Q: Which surface does this 67-residue minibinder cover on the bacterial transcription elongation factor GreB?

The target is: MADSNYLTPSGAQKLRDELARLLTVERPRVVTEVADAAAQGDRSENAEYIYGKKRLREIDRRVRFLTKRLEAAVVVKPGENATDEVRFGATVEVAFEDGETKTYVLVGPDESEPGRGLVSFQSPLGRALMKKRVGDIVTVHRPAGAVEVEIIAISY

The starting binder is: GEEDENEEELDPEGRRALRALRALLKEEEGTLPKPIIDYERESARTARTAEEVKFYLRIVKVLAKQQ

A model of the two together, with the target as the first chain:
């Protein structure tokens, strides 16, 4: 199991946007509501104060989760992963023995759409392509049987 | 300013992290939204452990470019 948690730039940006919204919109609002409720006195019997404090803890828990997720993430960016090997996020063109070519993009498991060439890096095909280079021969297992393909292009 | 009221209550690791956080917040003042800066400064003022300060520093790092 890889120690990193791969995200596309779009996926990472969504998490950053949520973290920023929590800190710029939601948390300040709840802090104000808690402060207003506290000004009414009787903190232990004030439902708005109690509920507001509970909501604040929930927000802080979500902030912690998002921060840890983003800290652990490996964001695959064009250029920063320029390598001669197939890695996460690669666009890989292969040639079959009959001359047909196909293009696959290695994505996360939740992003897989095999009919559109979006292949999970954890799938059998994805695993067969990982770390290969242009010119490498890879066995592809299909319902009709195993075939060999050649990697003819890798791009990011 | 009031931003260093808790510095003497932290261990040496916490004080180093606090200085790093304050420096980063000054650098990011024109980049990060003011409510985030305000949140981080209040958190820095009330943090009691190095672990708390380091957590707040991580938040700034993940929100700023070039983490």
């Amino acid at each position: 199991m890889a120690d990193s948690n791969y995200l596309t730039p779009s996926g990472a940006q969504k998490l950053r946007d949520e973290l920023a919204r929590l800190l710029t919109v939601e948390r300040p609002r709840v802090v104000t509501e808690v402060a207003d409720a506290a000004a009414q006195g009787d903190r232990s019997e004030n439902a708005e104060y109690i509920y507001g404090k509970k909501r604040l803890r929930e927000i802080d828990r979500r902030v912690r989760f998002l921060t840890k997720r983003l800290e652990a993430a490996v964001v695959v960016k064009p250029g920063e992963n320029a390598t001669d090997e197939v890695r996460f996020g690669a666009t890989v063109e292969v040639a079959f023995e009959d001359g047909e070519t196909k293009t696959y993009v290695l994505v996360g498991p939740d992003e897989s759409e095999p009919g559109r060439g979006l292949v999970s890096f954890q799938s059998p095909l994805g695993r067969a392509l990982m770390k290969k280079r242009v010119g490498d021969i890879v066995t592809v297992h299909r319902p009709a049987g195993a075939v060999e393909v050649e990697i003819i292009a890798i791009s990011y | 300013g009031e931003e260093d009221e808790n510095e003497e209550e932290l261990d040496p690791e916490g004080r180093r992290a606090l200085r790093a956080l304050r420096a980063l917040l000054k650098e990011e003042e024109g980049t990060l939204p003011k409510p985030i800066i305000d949140y981080e400064r209040e958190s820095a003022r009330t943090a009691r452990t190095a672990e708390e300060v380091k957590f707040y520093l991580r938040i700034v790092k993940v929100l700023a470019k070039q983490q």

A: It covers two helical stretches. Binder P33, in a loop, and P35, I36 and Y39, on helix 3, lie over target A20, L23, T24 and R27. Binder helix 4 sets F55, R58, I59, V62 and L63 against target L19, V63, R64, T67, L70 and E71. All structures and binding outcomes here are predicted, not measured. Each design is compared with the working design, the best so far.

Q: How does E28→Q/G30→E/P35→A/I36→E rank against the start? Binder E28 and G30, on helix 2, have no steady partner, while P35 touches target T24 and I36 touches A20, L23 and T24.

A: Far below it in predicted binding. No reliable pose emerges, so the contacts cannot say which mutation is responsible.

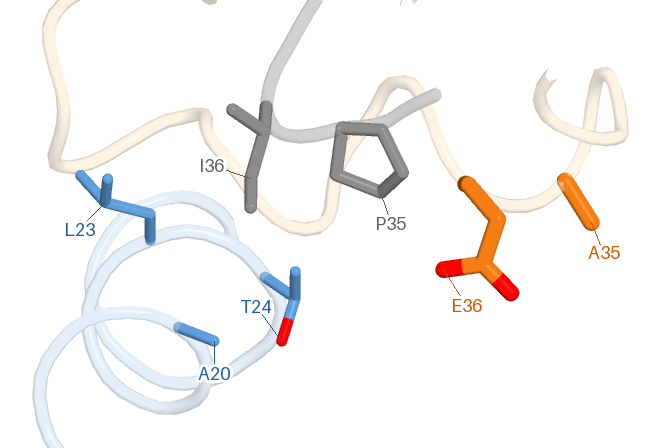
I36→E and P35→A beside target A20, L23 and T24, with old side chains gray, new ones orange and target residues blue. Throughout, dashed lines are the polar contacts of just the one model drawn; only those that persist from model to model count as bonds in the text.

Q: Does F55→R/R58→M/I59→W/L63→E preserve, improve or reduce binding? The old residues cover target L19, V63, R64 and T67, and binder R58 forms a salt bridge with target E71.

A: Predicted binding is greatly reduced, with no dependable placement. Putting charges on a hydrophobic face while removing a salt bridge is a plausible cause.

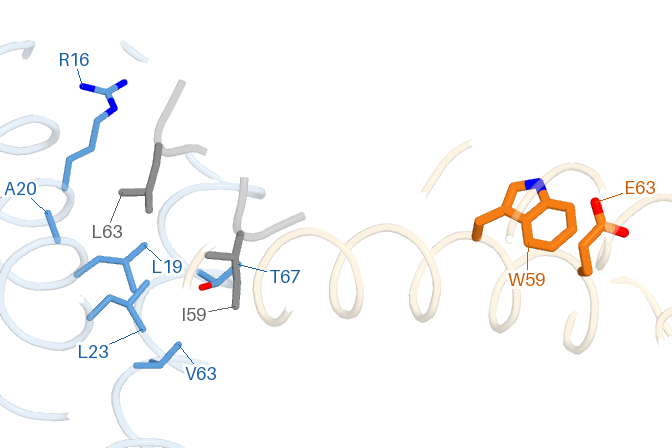
I59→W and L63→E near target L19, L23, V63 and T67.

Q: Is binding preserved with P35→N/F55→V? The proline rests on target T24, the phenylalanine on V63, R64 and T67.

A: No, it is predicted to fall. In a different pose, binder N35 hydrogen-bonds to target T32, and the valine only grazes target V63 and R64. Valine may be too short here, though its effect is not isolated.

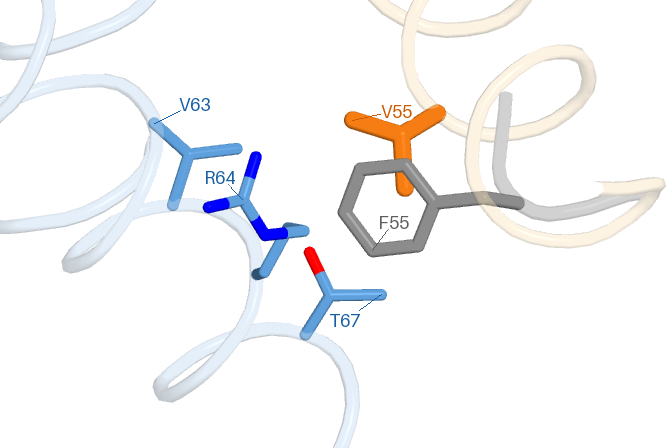
F55→V beside target V63, R64 and T67.

Q: What affinity change is expected from R58→P/I59→K? The arginine pairs with target E71, and the isoleucine covers V63 and T67.

A: A predicted decrease. The binder sits differently, the proline without a partner and the lysine pairing with target D60 but close to positively charged R27. Proline probably also strains helix 4.

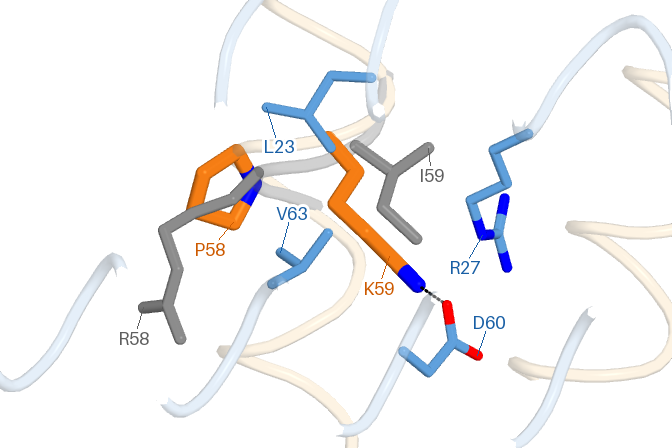
I59→K and R58→P with target L23, R27, D60 and V63.

Q: Where does Q66→Y rank? This glutamine, at the end of helix 4, has no lasting target contact.

A: Above the start in predicted binding, so this becomes the working design. The tyrosine lies against target A12, R16, L70 and V75 and hydrogen-bonds to the backbone of L70. Binder L63 also gains contact with target R16. The ring likely fills an unused patch, with the hydrogen bond fixing its position.

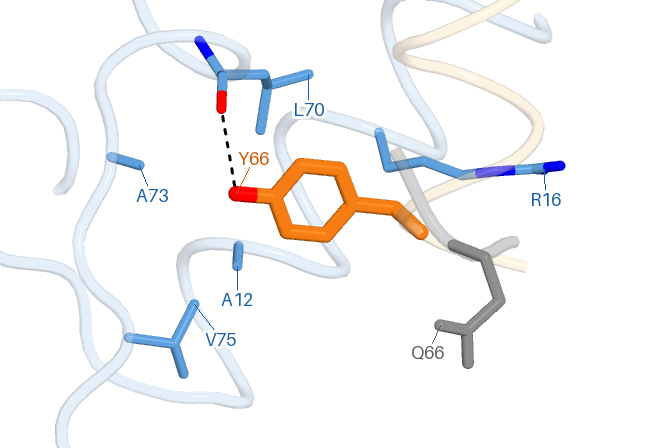
Q66→Y among target A12, R16, L70 and V75.

Q: What does A44→V do to binding? The alanine is on helix 3, without a target partner.

A: Predicted binding is preserved. Valine finds no partner either, which probably explains the tie, and it is not kept.

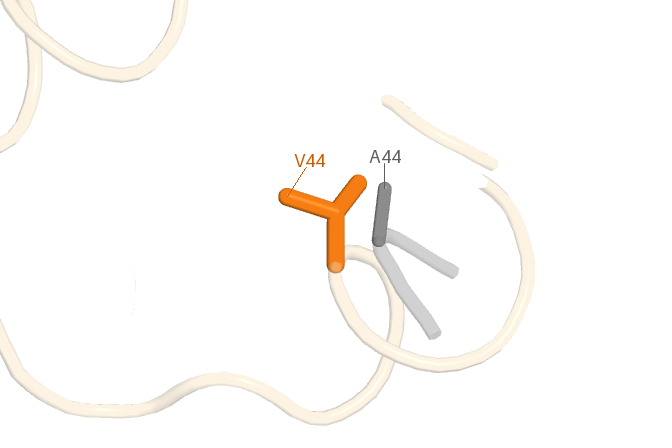
A44→V, with no target residue close enough to draw.

Q: Does binding hold up with P33→A/I36→V/R58→K/K65→Y? The proline touches target T24, the isoleucine A20 and T24, and the arginine E71, while the lysine, on helix 4, brushes L70, E71 and A73.

A: No, modelled binding is reduced and the pose changes. Binder K58 keeps the salt bridge, but the valine moves to target P28, and the alanine and tyrosine lack steady partners. Smaller side chains may loosen the hold around target T24.

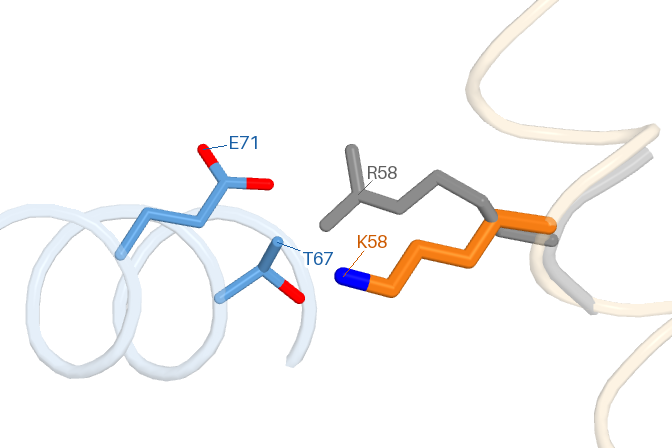
R58→K beside target T67 and E71.

Q: Should V53→L change affinity? This helix 4 valine makes no regular contact with the target.

A: No change to speak of is predicted. Leucine also stays out of the interface, and the working design stands.

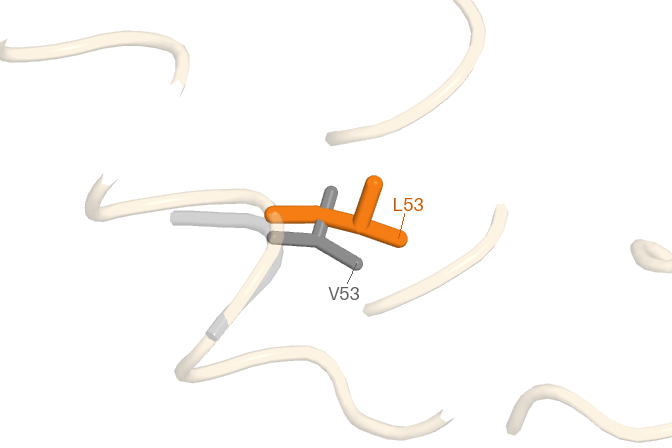
V53→L, with no target residue within drawing range.

Q: How does F55→I/I59→R/L63→Y/K65→E compare with the working design? The first three positions touch target R64, T67, R16 and L19, and the lysine skims the edge of the site.

A: It ranks far below in the predictions, with no convincing pose. Arginine and the bulkier tyrosine may fit poorly where aliphatic side chains sat.

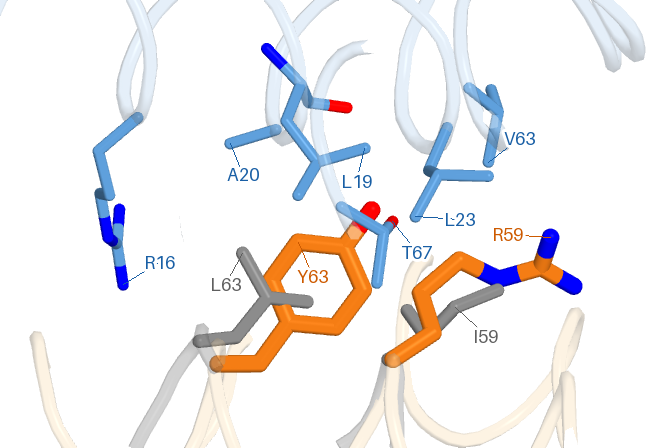
L63→Y and I59→R near target R16, L19, V63 and T67.

Q: Is binding better, worse or unchanged after V62→L/K65→G? The valine sits against target L70 and E71, which the lysine only brushes.

A: Worse, as modelled. The pose slides, taking the leucine to target L23 and binder helix 3 off target T24 toward V31. The glycine has no partner. Leucine may be too long for the original spot, or glycine may weaken the helix.

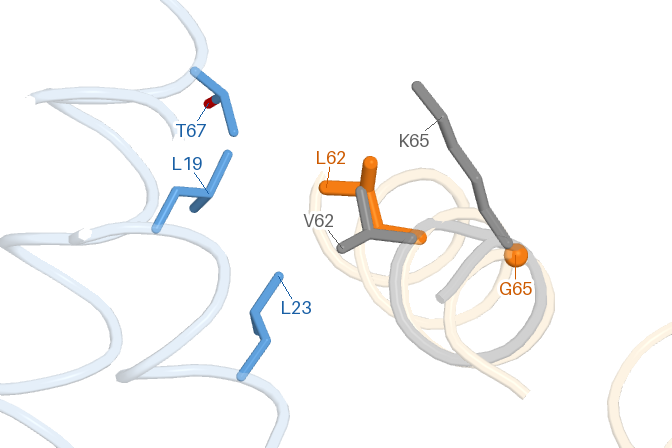
V62→L and K65→G with target L19, L23 and T67.

Q: Is binding preserved with P35→D/I36→E/V53→L/F55→L? The proline touches target T24, the isoleucine A20 and T24, the valine nothing steadily, and the phenylalanine R64 and T67.

A: Preserved and improved, by prediction, and all four mutations enter the working design. Binder E36 forms a salt bridge with target R16 and still touches A20. The aspartate keeps target T24, binder L55 keeps target R64, and binder Y39 trades target R27 for P28. The new charge pair is a likely contributor, but I36→E also appeared in the first design, so context seems to matter. V53→L alone was neutral.

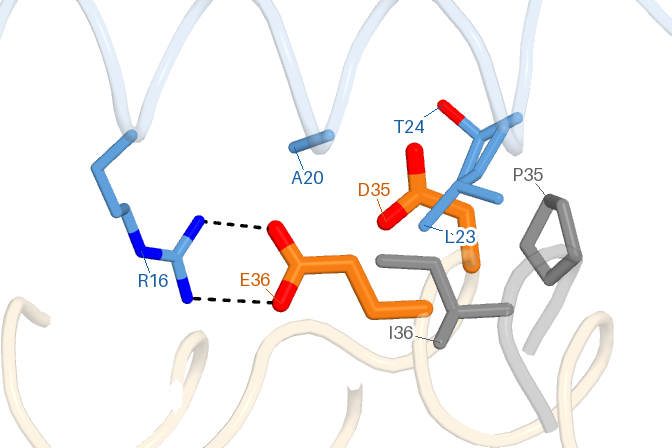
I36→E and P35→D beside target R16, A20, L23 and T24.

Q: What is the expected affinity change for E36→Q, at the glutamate that meets target R16 and A20?

A: A large predicted decrease. The binder relocates, with the glutamine hydrogen-bonding to target T32 and the backbone of P28. Glutamine has nearly the shape of glutamate but no charge, which suggests that the salt bridge holds this design in register.

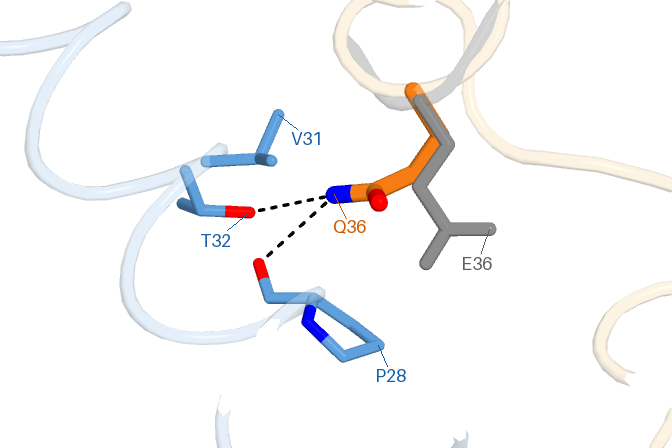
E36→Q with target P28, V31 and T32.

Q: Where should Y39→F/V62→F/L63→D/Y66→L rank? Binder Y39 touches target L23 and P28, and the other three cover target A12, R16, L19, A20, L70 and E71.

A: Far below the working design in computed binding. The binder moves to another surface, around target Y49, where the aspartate pairs with target K53. A charge replacing leucine and the loss of the binder's Y66 ring could each disfavor the original site.

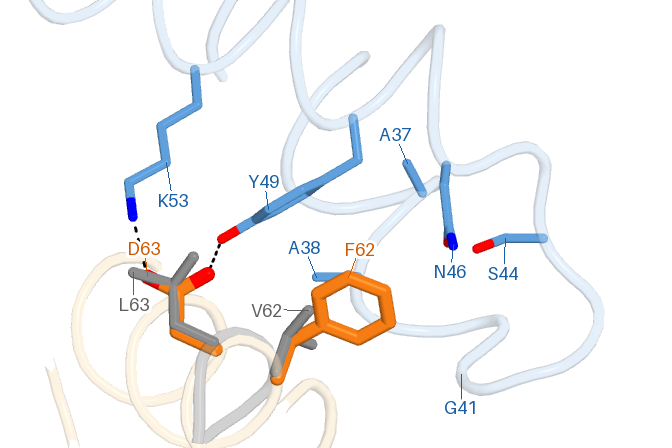
L63→D and V62→F with target A38, G41, Y49 and K53.

Q: How does binding respond to I59→T/V62→L/L63→R/Y66→F? The isoleucine lies on target V63 and T67, and the others span the patch around target R16, L19 and L70.

A: It is predicted to drop sharply. In a new pose, the leucine and phenylalanine gather around target L23, which the threonine and arginine hardly reach. Phenylalanine lacks tyrosine's hydroxyl, and arginine may be repelled by target R16, but neither effect is isolated.

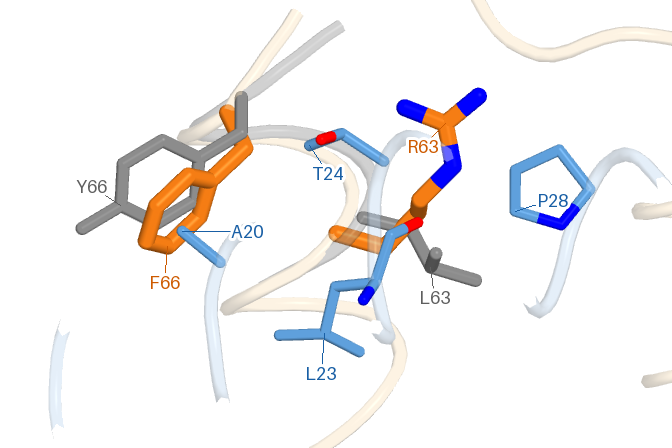
Y66→F and L63→R with target A20, L23, T24 and P28.

Q: Is binding maintained with Y39→F/R58→V/V62→I/L63→M? In order, the old residues meet target L23 and P28; E71; L70 and E71; and R16, L19 and A20.

A: No, predicted binding is much weaker, and no pose is trustworthy. The lost salt bridge may combine with several small mismatches of shape.

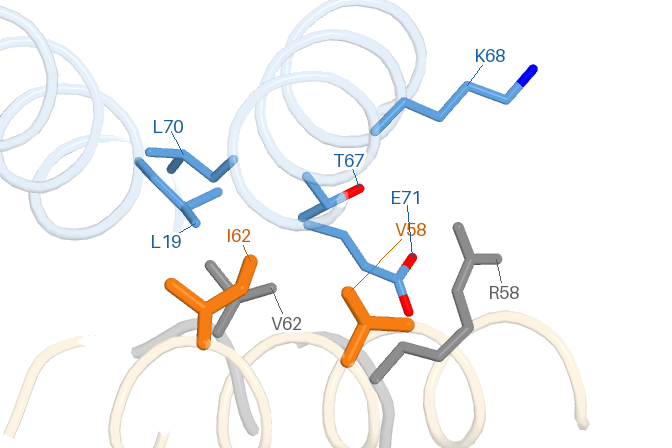
V62→I and R58→V near target T67, L70 and E71.

Q: What should L63→M alone do to affinity? The leucine nestles against target R16, L19 and A20, and its backbone hydrogen-bonds to that arginine.

A: A large decrease is expected. Methionine holds no steady contact, and the shifted binder loses the salt bridge to target R16 and helix 3 contacts with target L23 and T24. The site seems to need leucine's branched shape as well as its hydrophobicity.

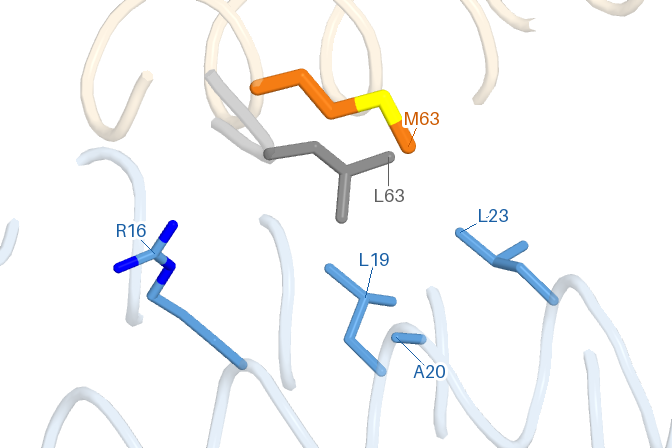
L63→M beside target R16, L19, A20 and L23.

Q: How does D35→G/R58→L/K65→Y/Q67→F rank? The aspartate touches target T24 and the arginine pairs with E71. The lysine grazes target L70, E71 and A73, and the terminal glutamine grazes R16.

A: Far below the working design, as predicted, with no credible placement. Losing the charge pair and putting flexible glycine in helix 3 are possible reasons.

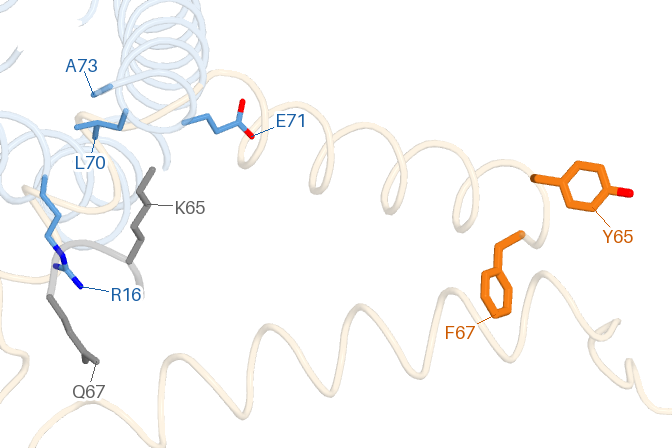
Q67→F and K65→Y near target R16, L70, E71 and A73.

Q: Does E40→Q/S43→A preserve, improve or reduce binding? Both are on helix 3, where the glutamate just reaches target L23 and the serine has no partner.

A: Predicted binding is improved, and both join the working design. Glutamine still only brushes target L23 and alanine has no partner, so contacts do not explain the gain. Alanine may steady the helix.

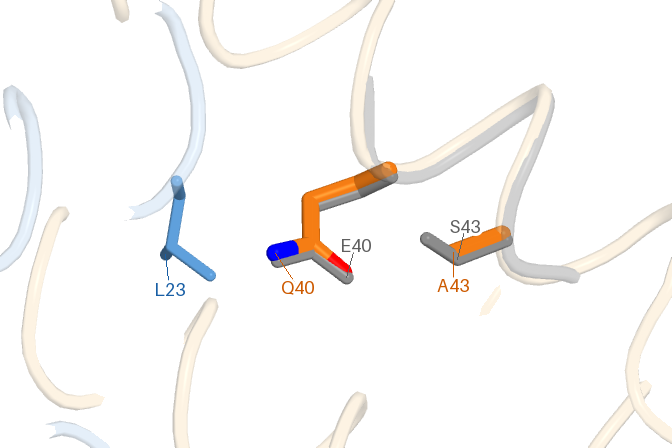
E40→Q and S43→A near target L23.

Q: Is binding preserved with Y66→E? The tyrosine contacts target A12, R16, L70 and V75 and hydrogen-bonds to the L70 backbone.

A: No, it is greatly reduced in the prediction. The pose changes, leaving the glutamate barely in reach of target T24. As with the original glutamine, a flexible polar side chain apparently cannot fill the space that the ring does.

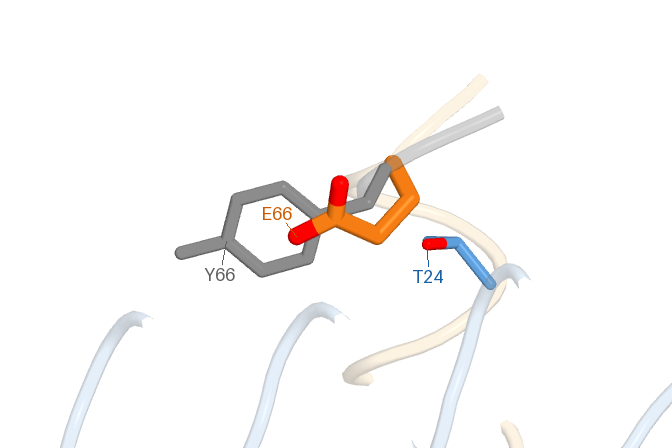
Y66→E near target T24.

Q: Which design is best overall?

A: The one carrying P35→D/I36→E/E40→Q/S43→A/V53→L/F55→L/Q66→Y. It is predicted to bind far better than the start, with a confidently modelled interface.

Its sequence is: GEEDENEEELDPEGRRALRALRALLKEEEGTLPKDEIDYQREAARTARTAEELKLYLRIVKVLAKYQ

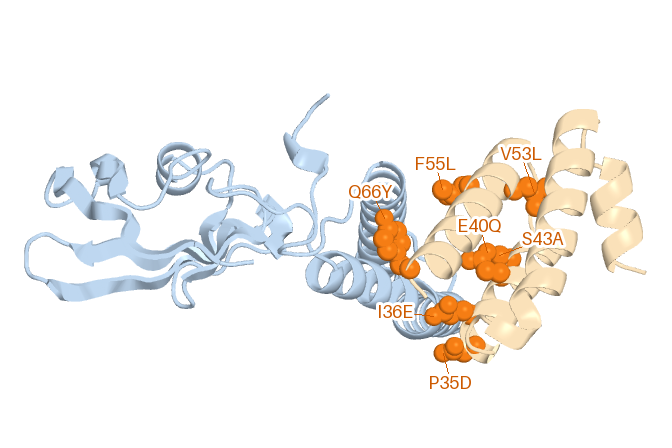
The whole final complex, with the target pale blue, the binder pale orange and side chains that differ from the start as orange spheres.

Q: What does this target want from a binder?

A: The predictions favor three binder residues around target R16, each supported by a single mutation: tyrosine at 66 to fill the patch by target L70, leucine at 63 to fit against target L19 and A20, and negatively charged glutamate at 36 for the salt bridge.

Support for the rest comes from grouped mutations and is less certain. On helix 4, the favored binder has L55, I59 and V62 as aliphatic cover for target V63, R64, T67 and L70, plus a positive charge at 58 facing target E71. On helix 3, it has D35 against target T24 and Y39 against target L23 and P28, together with its own Q40 and A43.

The predictions disfavor methionine at binder position 63, glutamate at 66 and neutral glutamine at 36. They also go against designs with charges at 59 or 63, larger side chains at 62, or proline or glycine in helix 4.